Side-chain changes in a minibinder against a hemerythrin-like domain-containing protein

Methionine is the most distinctive residue of this site on a hemerythrin-like domain-containing protein, recurring across a mostly helical surface that also carries lysine and arginine. All structures and effects described here come from computation, not from experiment.

Target sequence: MTMTESMTQASNEELIEHILTRYHDTHREQLPELIQLSERVERVHGGHTDCPAGLSAHLTQMADELENHMAKEEKILFPMITRGMIAMAGGPVSVMRHEHDDHGAALEELERLTNGLTLPEGACGSWQRLYQGLSAFRDDLKAHIQTENELLFSRIDGRC

Starting binder sequence: SETRRRLEAVQAEMRGLLARLFSPHYHKTEADRQADERRHIRLIPIAHVLAQRLEREERAARQ

Co-folded model of the target and the binder:
């Protein structure tokens, strides 16, 4: 049984615990290091044609917005869901779905700034670690959004 | 019933709090947002208890 198949049949509480540990906690660990690495790459390689200029500012903005988003889920929405307050959760879910669209757009900008996470030939170790970490963060955030939209929020508002 | 009326009042207050908490830029200060947040969090168990009490009362009335 795949993790997705198992989570399809999980209780709301089990699914929420999975989201918190697999995605929310993970993003909080990922982003500070990625911001520091991006600052270093921009500082050291600012003259390079392929320098991802503006990346650290963009990641800082994403981190701020994602933390605000996750806090609303953790402090307000998820407790409502686990207490069975489904009828009242529709408005909050609609807002969270909209913010997920914003996160998707931010990932598109991330890819634009990094030329699709394409390392320049001869890129240094810090540059390599940065793009490897950004790839993992992107994949995790996409899976995070999909899990919430398709597995958890669908139970609240009946949308896919 | 009295339980239903109390539950409906709590739920109406919670809906107002949610509308504010999930509206971008509604709150002028973080302290005002945190006050709404704390109030909503306090109301969750109250609404839960009232809902359970109402269900018990309605079940008893059907028997």
């Amino acid at each position: 049984m795949t993790m997705t198949e198992s989570m399809t049949q999980a209780s709301n509480e089990e699914l929420i615990e999975h989201i918190l540990t697999r995605y929310h906690d993970t993003h909080r660990e990922q982003l500070p290091e990625l911001i520091q690495l991006s600052e270093r790459v921009e500082r050291v390689h600012g003259g390079h044609t392929d320098c991802p200029a503006g990346l650290s500012a963009h990641l800082t903005q994403m981190a701020d917005e994602l933390e605000n988003h996750m806090a609303k889920e953790e402090k307000i929405l998820f407790p409502m869901i686990t207490r069975g307050m489904i009828a009242m959760a529709g408005g909050p879910v609609s807002v969270m779905r909209h913010e997920h669209d914003d996160h998707g757009a931010a990932l598109e900008e991330l890819e634009r700034l990094t030329n699709g996470l394409t390392l320049p030939e001869g890129a240094c170790g810090s540059w390599q670690r940065l793009y490897q970490g950004l790839s993992a963060f992107r994949d995790d955030l996409k899976a995070h959004i999909q899990t919430e939209n398709e597995l958890l929020f669908s139970r609240i508002d009946g949308r896919c | 019933s009295e339980t239903r009326r109390r539950l409906e009042a709590v739920q109406a207050e919670m809906r107002g709090l949610l509308a504010r908490l999930f509206s971008p830029h509604y709150h002028k200060t973080e302290a005002d947002r945190q006050a709404d947040e704390r109030r909503h969090i306090r109301l969750i168990p109250i609404a839960h208890v009232l809902a359970q009490r109402l269900e018990r009362e309605e079940r008893a009335a059907r028997q």

The binder has 63 residues, so all higher residue numbers belong to the target. Its first helix sets Leu18 against target Met80, Met88 and Pro92, and Phe22 against Lys72, Ile76, Pro92, Val95 and Met96. Its second helix contributes Glu37, His40 and Ile44. Each variant is built from and compared with the current lead, initially this design.

E37K and I44L, when placed in the starting design, leave predicted binding about where it was. Binder Glu37 rests against target Lys75, which Lys37 only grazes. Leu44 keeps the contacts of Ile44 with target Arg83 and Met85 and adds Pro79 and Met80. A loss and a gain may cancel, and neither mutation is kept.

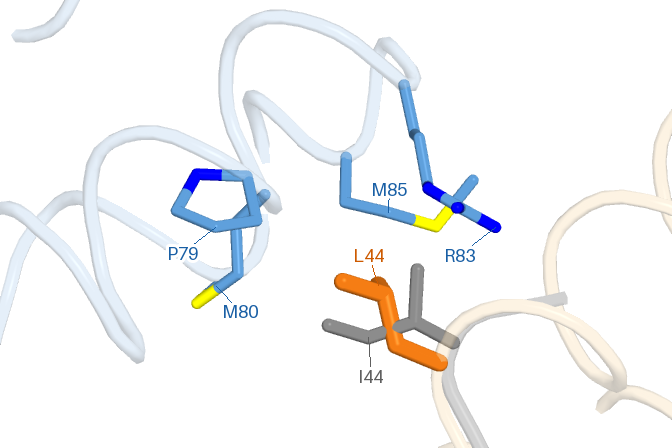
I44L beside target Pro79, Met80, Arg83 and Met85, with the old side chain gray, the new one orange and target residues blue. In every panel, a dashed line is a polar contact in that particular model; the text follows the consensus of the predictions, so the two can differ.

Under L18Y, E37M and A47F, predicted affinity goes down sharply. The variant cannot be placed reliably on the target, so its contacts are unknown. A larger, hydroxyl-bearing tyrosine may fit poorly in the nonpolar space that binder Leu18 fills, but its effect cannot be separated from the others.

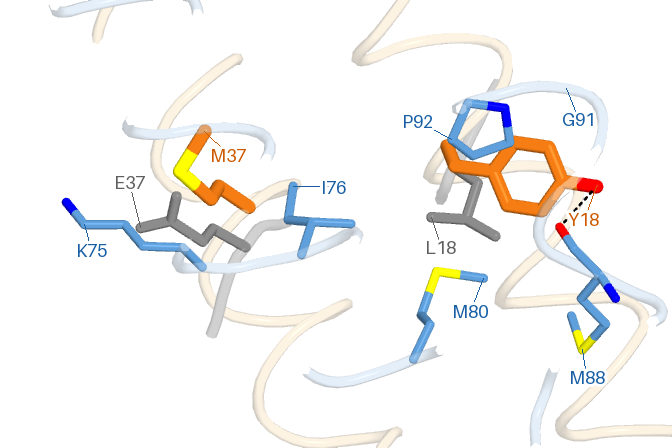
L18Y and E37M with target Lys75, Ile76, Met80, Met88 and Pro92.

Following T29S, the modelled complex shows essentially unchanged binding. Neither threonine nor serine at this binder loop position makes lasting contact with the target, so the methyl group seems dispensable. The current lead stands.

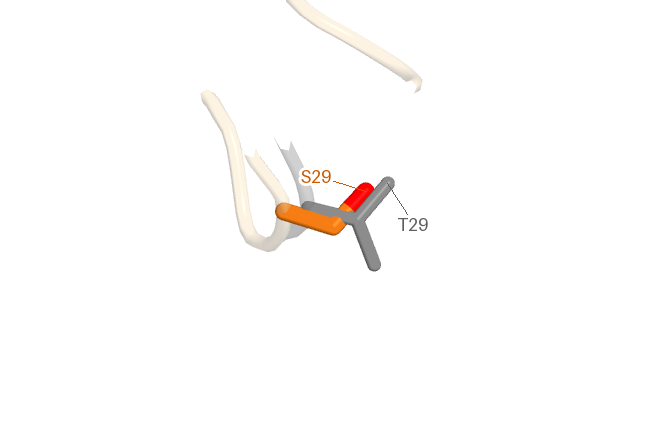
T29S, with no target residue near enough to draw.

In the presence of A47T, computed binding appears enhanced. Ala47, in the binder's second helix, scarcely reaches target Met85, whereas Thr47 packs against it, and binder Glu37 gains contact with target Ile76. The slightly larger side chain probably closes a gap beside the methionine. This variant becomes the current lead.

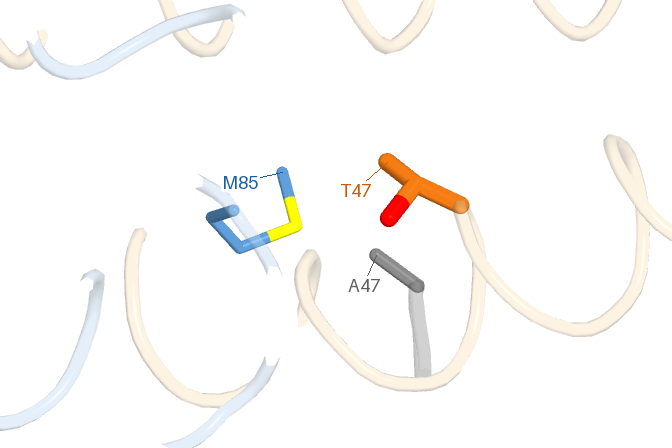
A47T beside target Met85.

With L18M, V49E and A60R, the predicted hold on the target loosens. Binder Met18 meets the same target residues as leucine, and positions 49 and 60 stay out of contact. Elsewhere, binder His48 loses a hydrogen bond to the backbone of target Arg83, while binder Arg15 and Glu37 part from Met88 and Ile76, respectively. The binder may sit differently, though the responsible mutation is unclear.

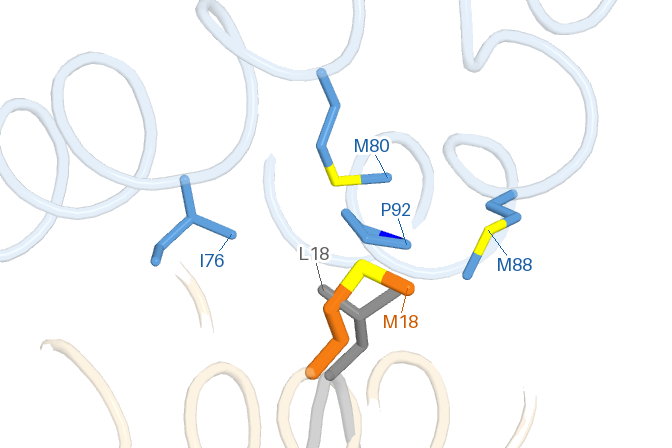
L18M among target Ile76, Met80, Met88 and Pro92.

L18F, F22H and E30F, when placed in the current lead, shift predicted binding very unfavorably, and no dependable binding mode emerges. Binder Glu30 had no stable target contact, which points toward the other positions. Histidine may be too polar for the surface that Phe22 covers, and a ring at position 18 may crowd the target methionines.

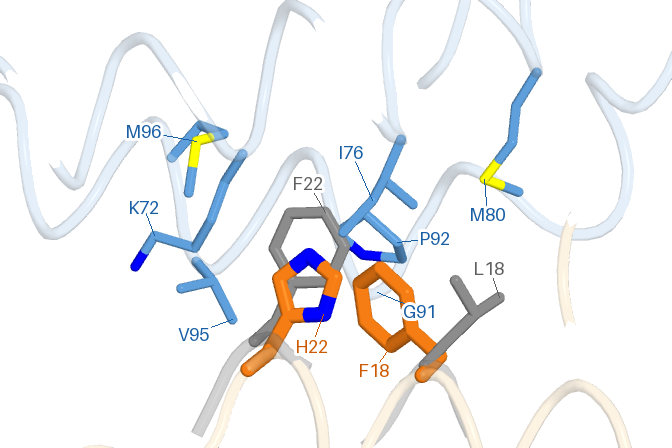
F22H and L18F, overlaid on the earlier design's pose, with target Lys72, Ile76, Met80, Pro92, Val95 and Met96.

Under H40L, expected affinity goes down. Binder His40 lies against target Met80, but Leu40 contacts Ile76 instead, and binder Glu37 loses its own contact with Ile76. In this sequence context, the new packing apparently fails to repay those losses.

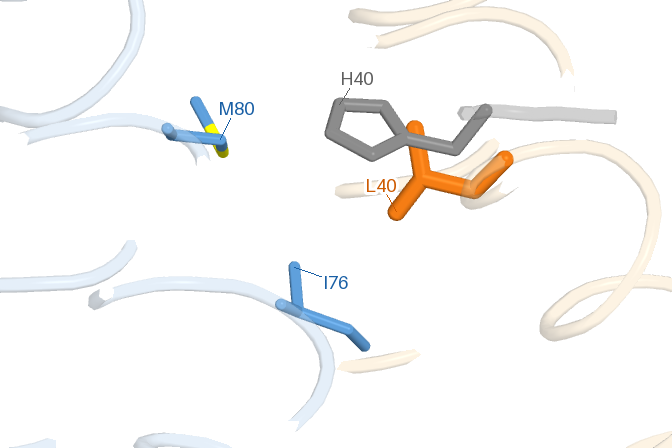
H40L with target Ile76 and Met80.

Following R15Q, L21M and T29S, the complex shows improved predicted binding. In the binder's first helix, Gln15 and Met21 keep their predecessors' partners, target Met88 and Ile76, while Ser29 stays clear. The contacts do not explain the gain, although T29S was neutral alone, which suggests a helix mutation is responsible. All three are carried forward.

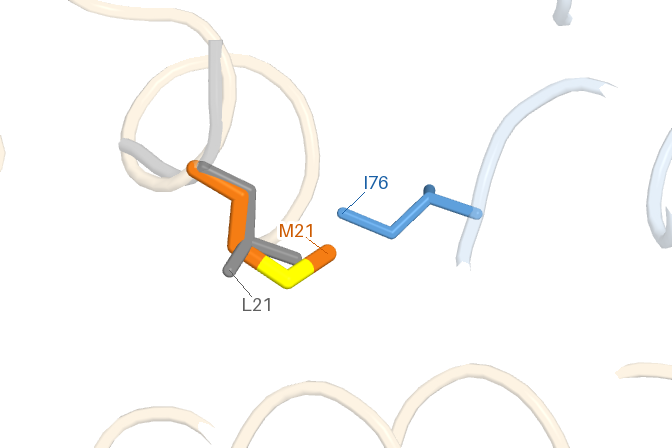
L21M beside target Ile76.

In the presence of Q11R, M21L and T47A, modelled binding appears greatly diminished. Binder Arg11 engages target Met88 more fully than glutamine does, and Leu21 still meets Ile76. However, Ala47 nearly loses target Met85, and binder His48 comes away from target Gly84. Undoing the favorable A47T plausibly accounts for part of the drop.

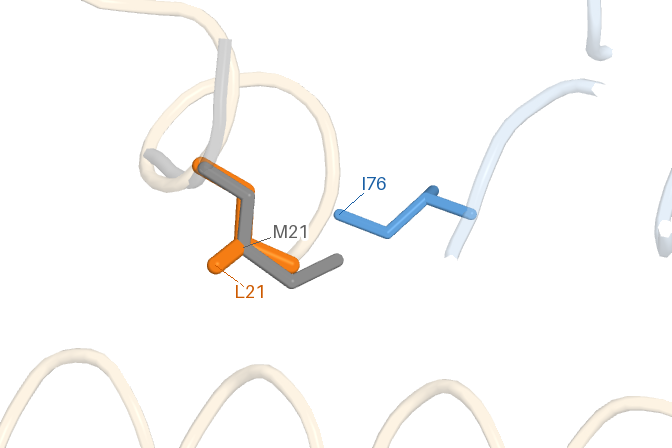
M21L beside target Ile76.

With E37D, I41V and I44V, the computed hold loosens markedly, and the binder's placement becomes uncertain. In the current lead, Glu37 reaches target Lys75 and Ile76, Ile41 brushes Pro79 and Arg83, and Ile44 meets Met85. Each mutation removes a carbon, so together they may leave the second helix short of the target surface.

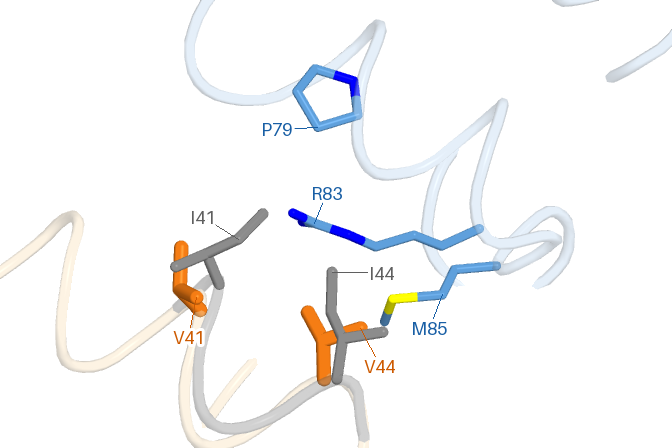
I44V and I41V with target Pro79, Arg83 and Met85.

H27Y and H40L, when introduced together, shift predicted binding favorably. Binder loop position 27 makes no persistent target contact either way, and position 40 again trades target Met80 for Ile76. This time, binder Glu37 replaces its packing against target Lys75 with a salt bridge, Ile41 gains Ile76, and Ile44 gains Pro79. Binder Met14 and Met21 lose Met85 and Ile76, respectively. Since H40L alone was unfavorable earlier, the difference may lie in Tyr27 or in the mutations adopted since. Both changes enter the current lead.

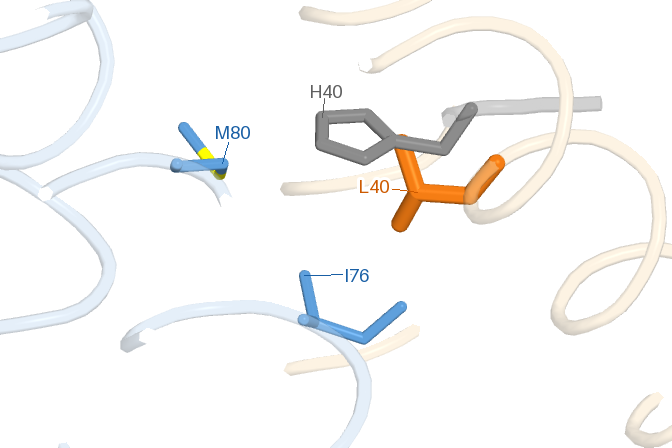
H40L with target Ile76 and Met80.

Under M21L, F22I and L40Y, predicted affinity falls steeply, with no trustworthy bound arrangement. Isoleucine probably cannot span target Lys72 to Met96 as the ring of binder Phe22 does, and Tyr40 may be too bulky beside target Ile76. Neither effect is isolated.

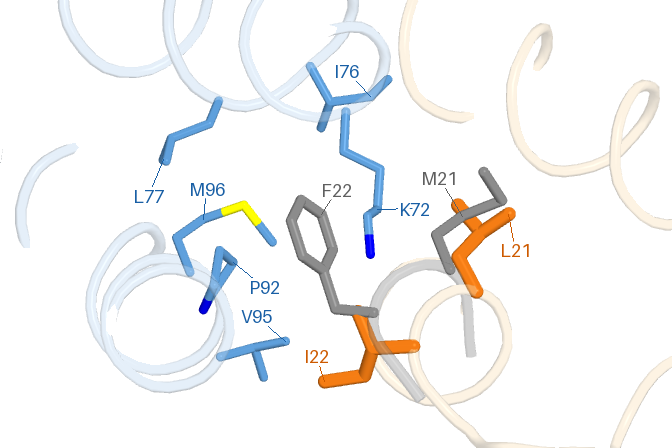
F22I and M21L, overlaid on the earlier design's pose, with target Lys72, Ile76, Leu77, Pro92, Val95 and Met96.

Following L18I and I44V, the modelled complex shows severely impaired binding and no well-defined geometry. Both mutations look conservative, but in the current lead Leu18 touches target Met80 and Met88, and Ile44 sits among Ile76, Pro79, Met80, Arg83 and Met85. Moving a branch or trimming a methyl group may spoil such close packing.

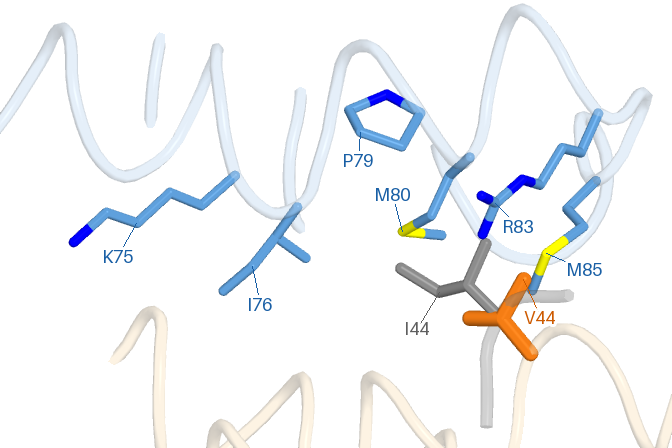
I44V among target Lys75, Ile76, Pro79, Met80, Arg83 and Met85.

In the presence of M14L and L40M, predicted binding appears largely unaffected. Binder positions 14 and 40 retain target Met88 and Ile76, respectively, although Ile41 loses Ile76 and Ile44 loses Met85. Leucine and methionine, similar in size and both nonpolar, seem exchangeable here. The current lead is retained.

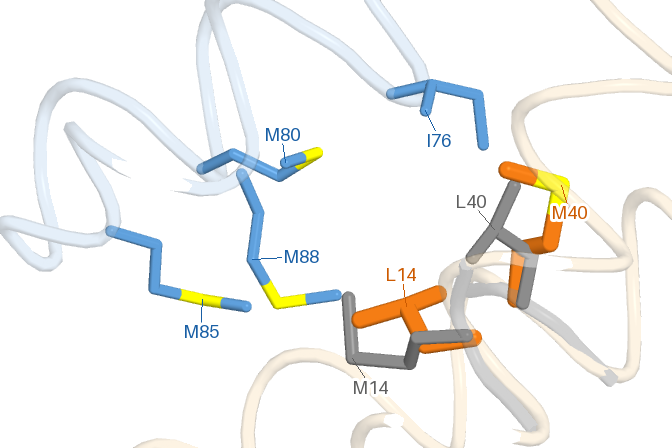
M14L and L40M with target Ile76, Met80, Met85 and Met88.

With Q11R, L40K and I41L, the expected hold loosens greatly, and the new contacts cannot be assigned. Binder Leu40 and Ile41 both rest on target Ile76 in the current lead, while Gln11 only skims Met88. Putting a positive charge against isoleucine, near target Lys75, is one plausible cause.

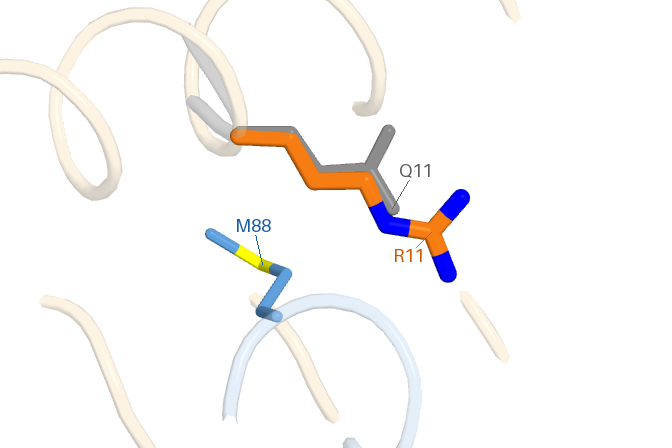
Q11R, overlaid on the earlier design's pose, with target Met88.

T47F, when placed in the current lead, leaves computed binding roughly where it was. The ring keeps threonine's contact with target Met85 and extends to Met88, but binder Ile44 loses target Pro79. These changes may offset each other, and Thr47 stays.

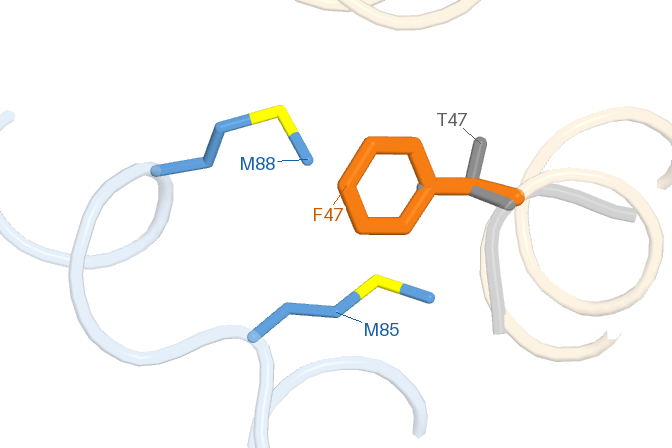
T47F with target Met85 and Met88.

Under M21A, F22I and P45D, predicted affinity goes down substantially. Binder Ile22 keeps target Pro92 and Val95 but gives up Lys72, Ile76 and Met96, and Ala21 loses a faint contact with Lys72. Binder Asp45 forms a salt bridge with target Arg83, which proline only grazed, yet His48 loses its hydrogen bond to that residue's backbone. The new charge pair apparently cannot make up for these losses.

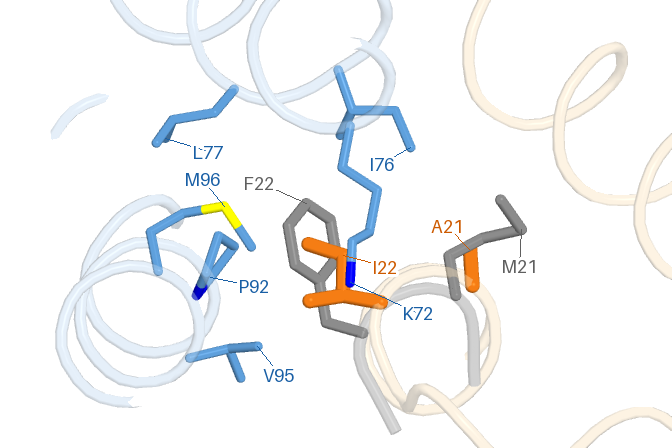
F22I and M21A with target Lys72, Ile76, Leu77, Pro92, Val95 and Met96.

The best design overall carries R15Q, L21M, H27Y, T29S, H40L and A47T. Its interface is modelled with confidence, and it is predicted to bind far better than the starting design.

Final binder sequence: SETRRRLEAVQAEMQGLLARMFSPHYYKSEADRQADERRLIRLIPITHVLAQRLEREERAARQ

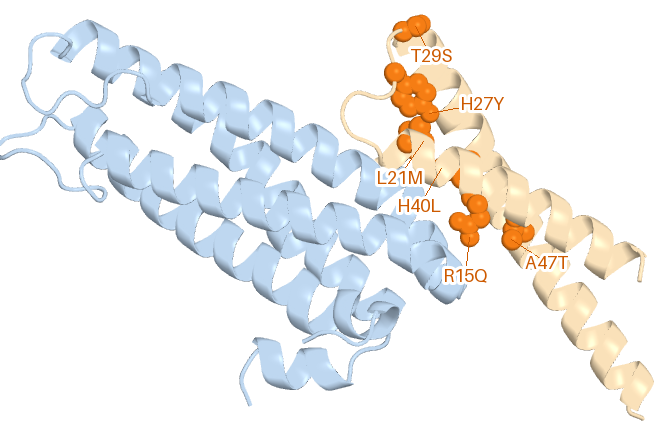
The final complex, with the target pale blue, the binder pale orange and side chains that differ from the start as orange spheres.

The predictions favor closely fitted nonpolar side chains on both binder helices. On the first, these are phenylalanine at 22, spanning target Lys72, Ile76, Pro92, Val95 and Met96, and leucine at 18 against Met80 and Met88, with binder Met14 and Gln15 also covering Met88. On the second, isoleucine at 44 forms the center, though leucine was tolerated in an early variant, and a residue larger than alanine at 47 reaches target Met85. Binder Ile41 and leucine or methionine at 40 suit target Ile76, with the value of Leu40 depending on context. Polar support comes from binder Glu37 pairing with target Lys75 and binder His48 bonding to the Arg83 backbone. The predictions disfavor variants that reshape Leu18, replace Phe22, shorten Ile44, or put lysine or tyrosine at 40, although each of these changes was tested only alongside other mutations.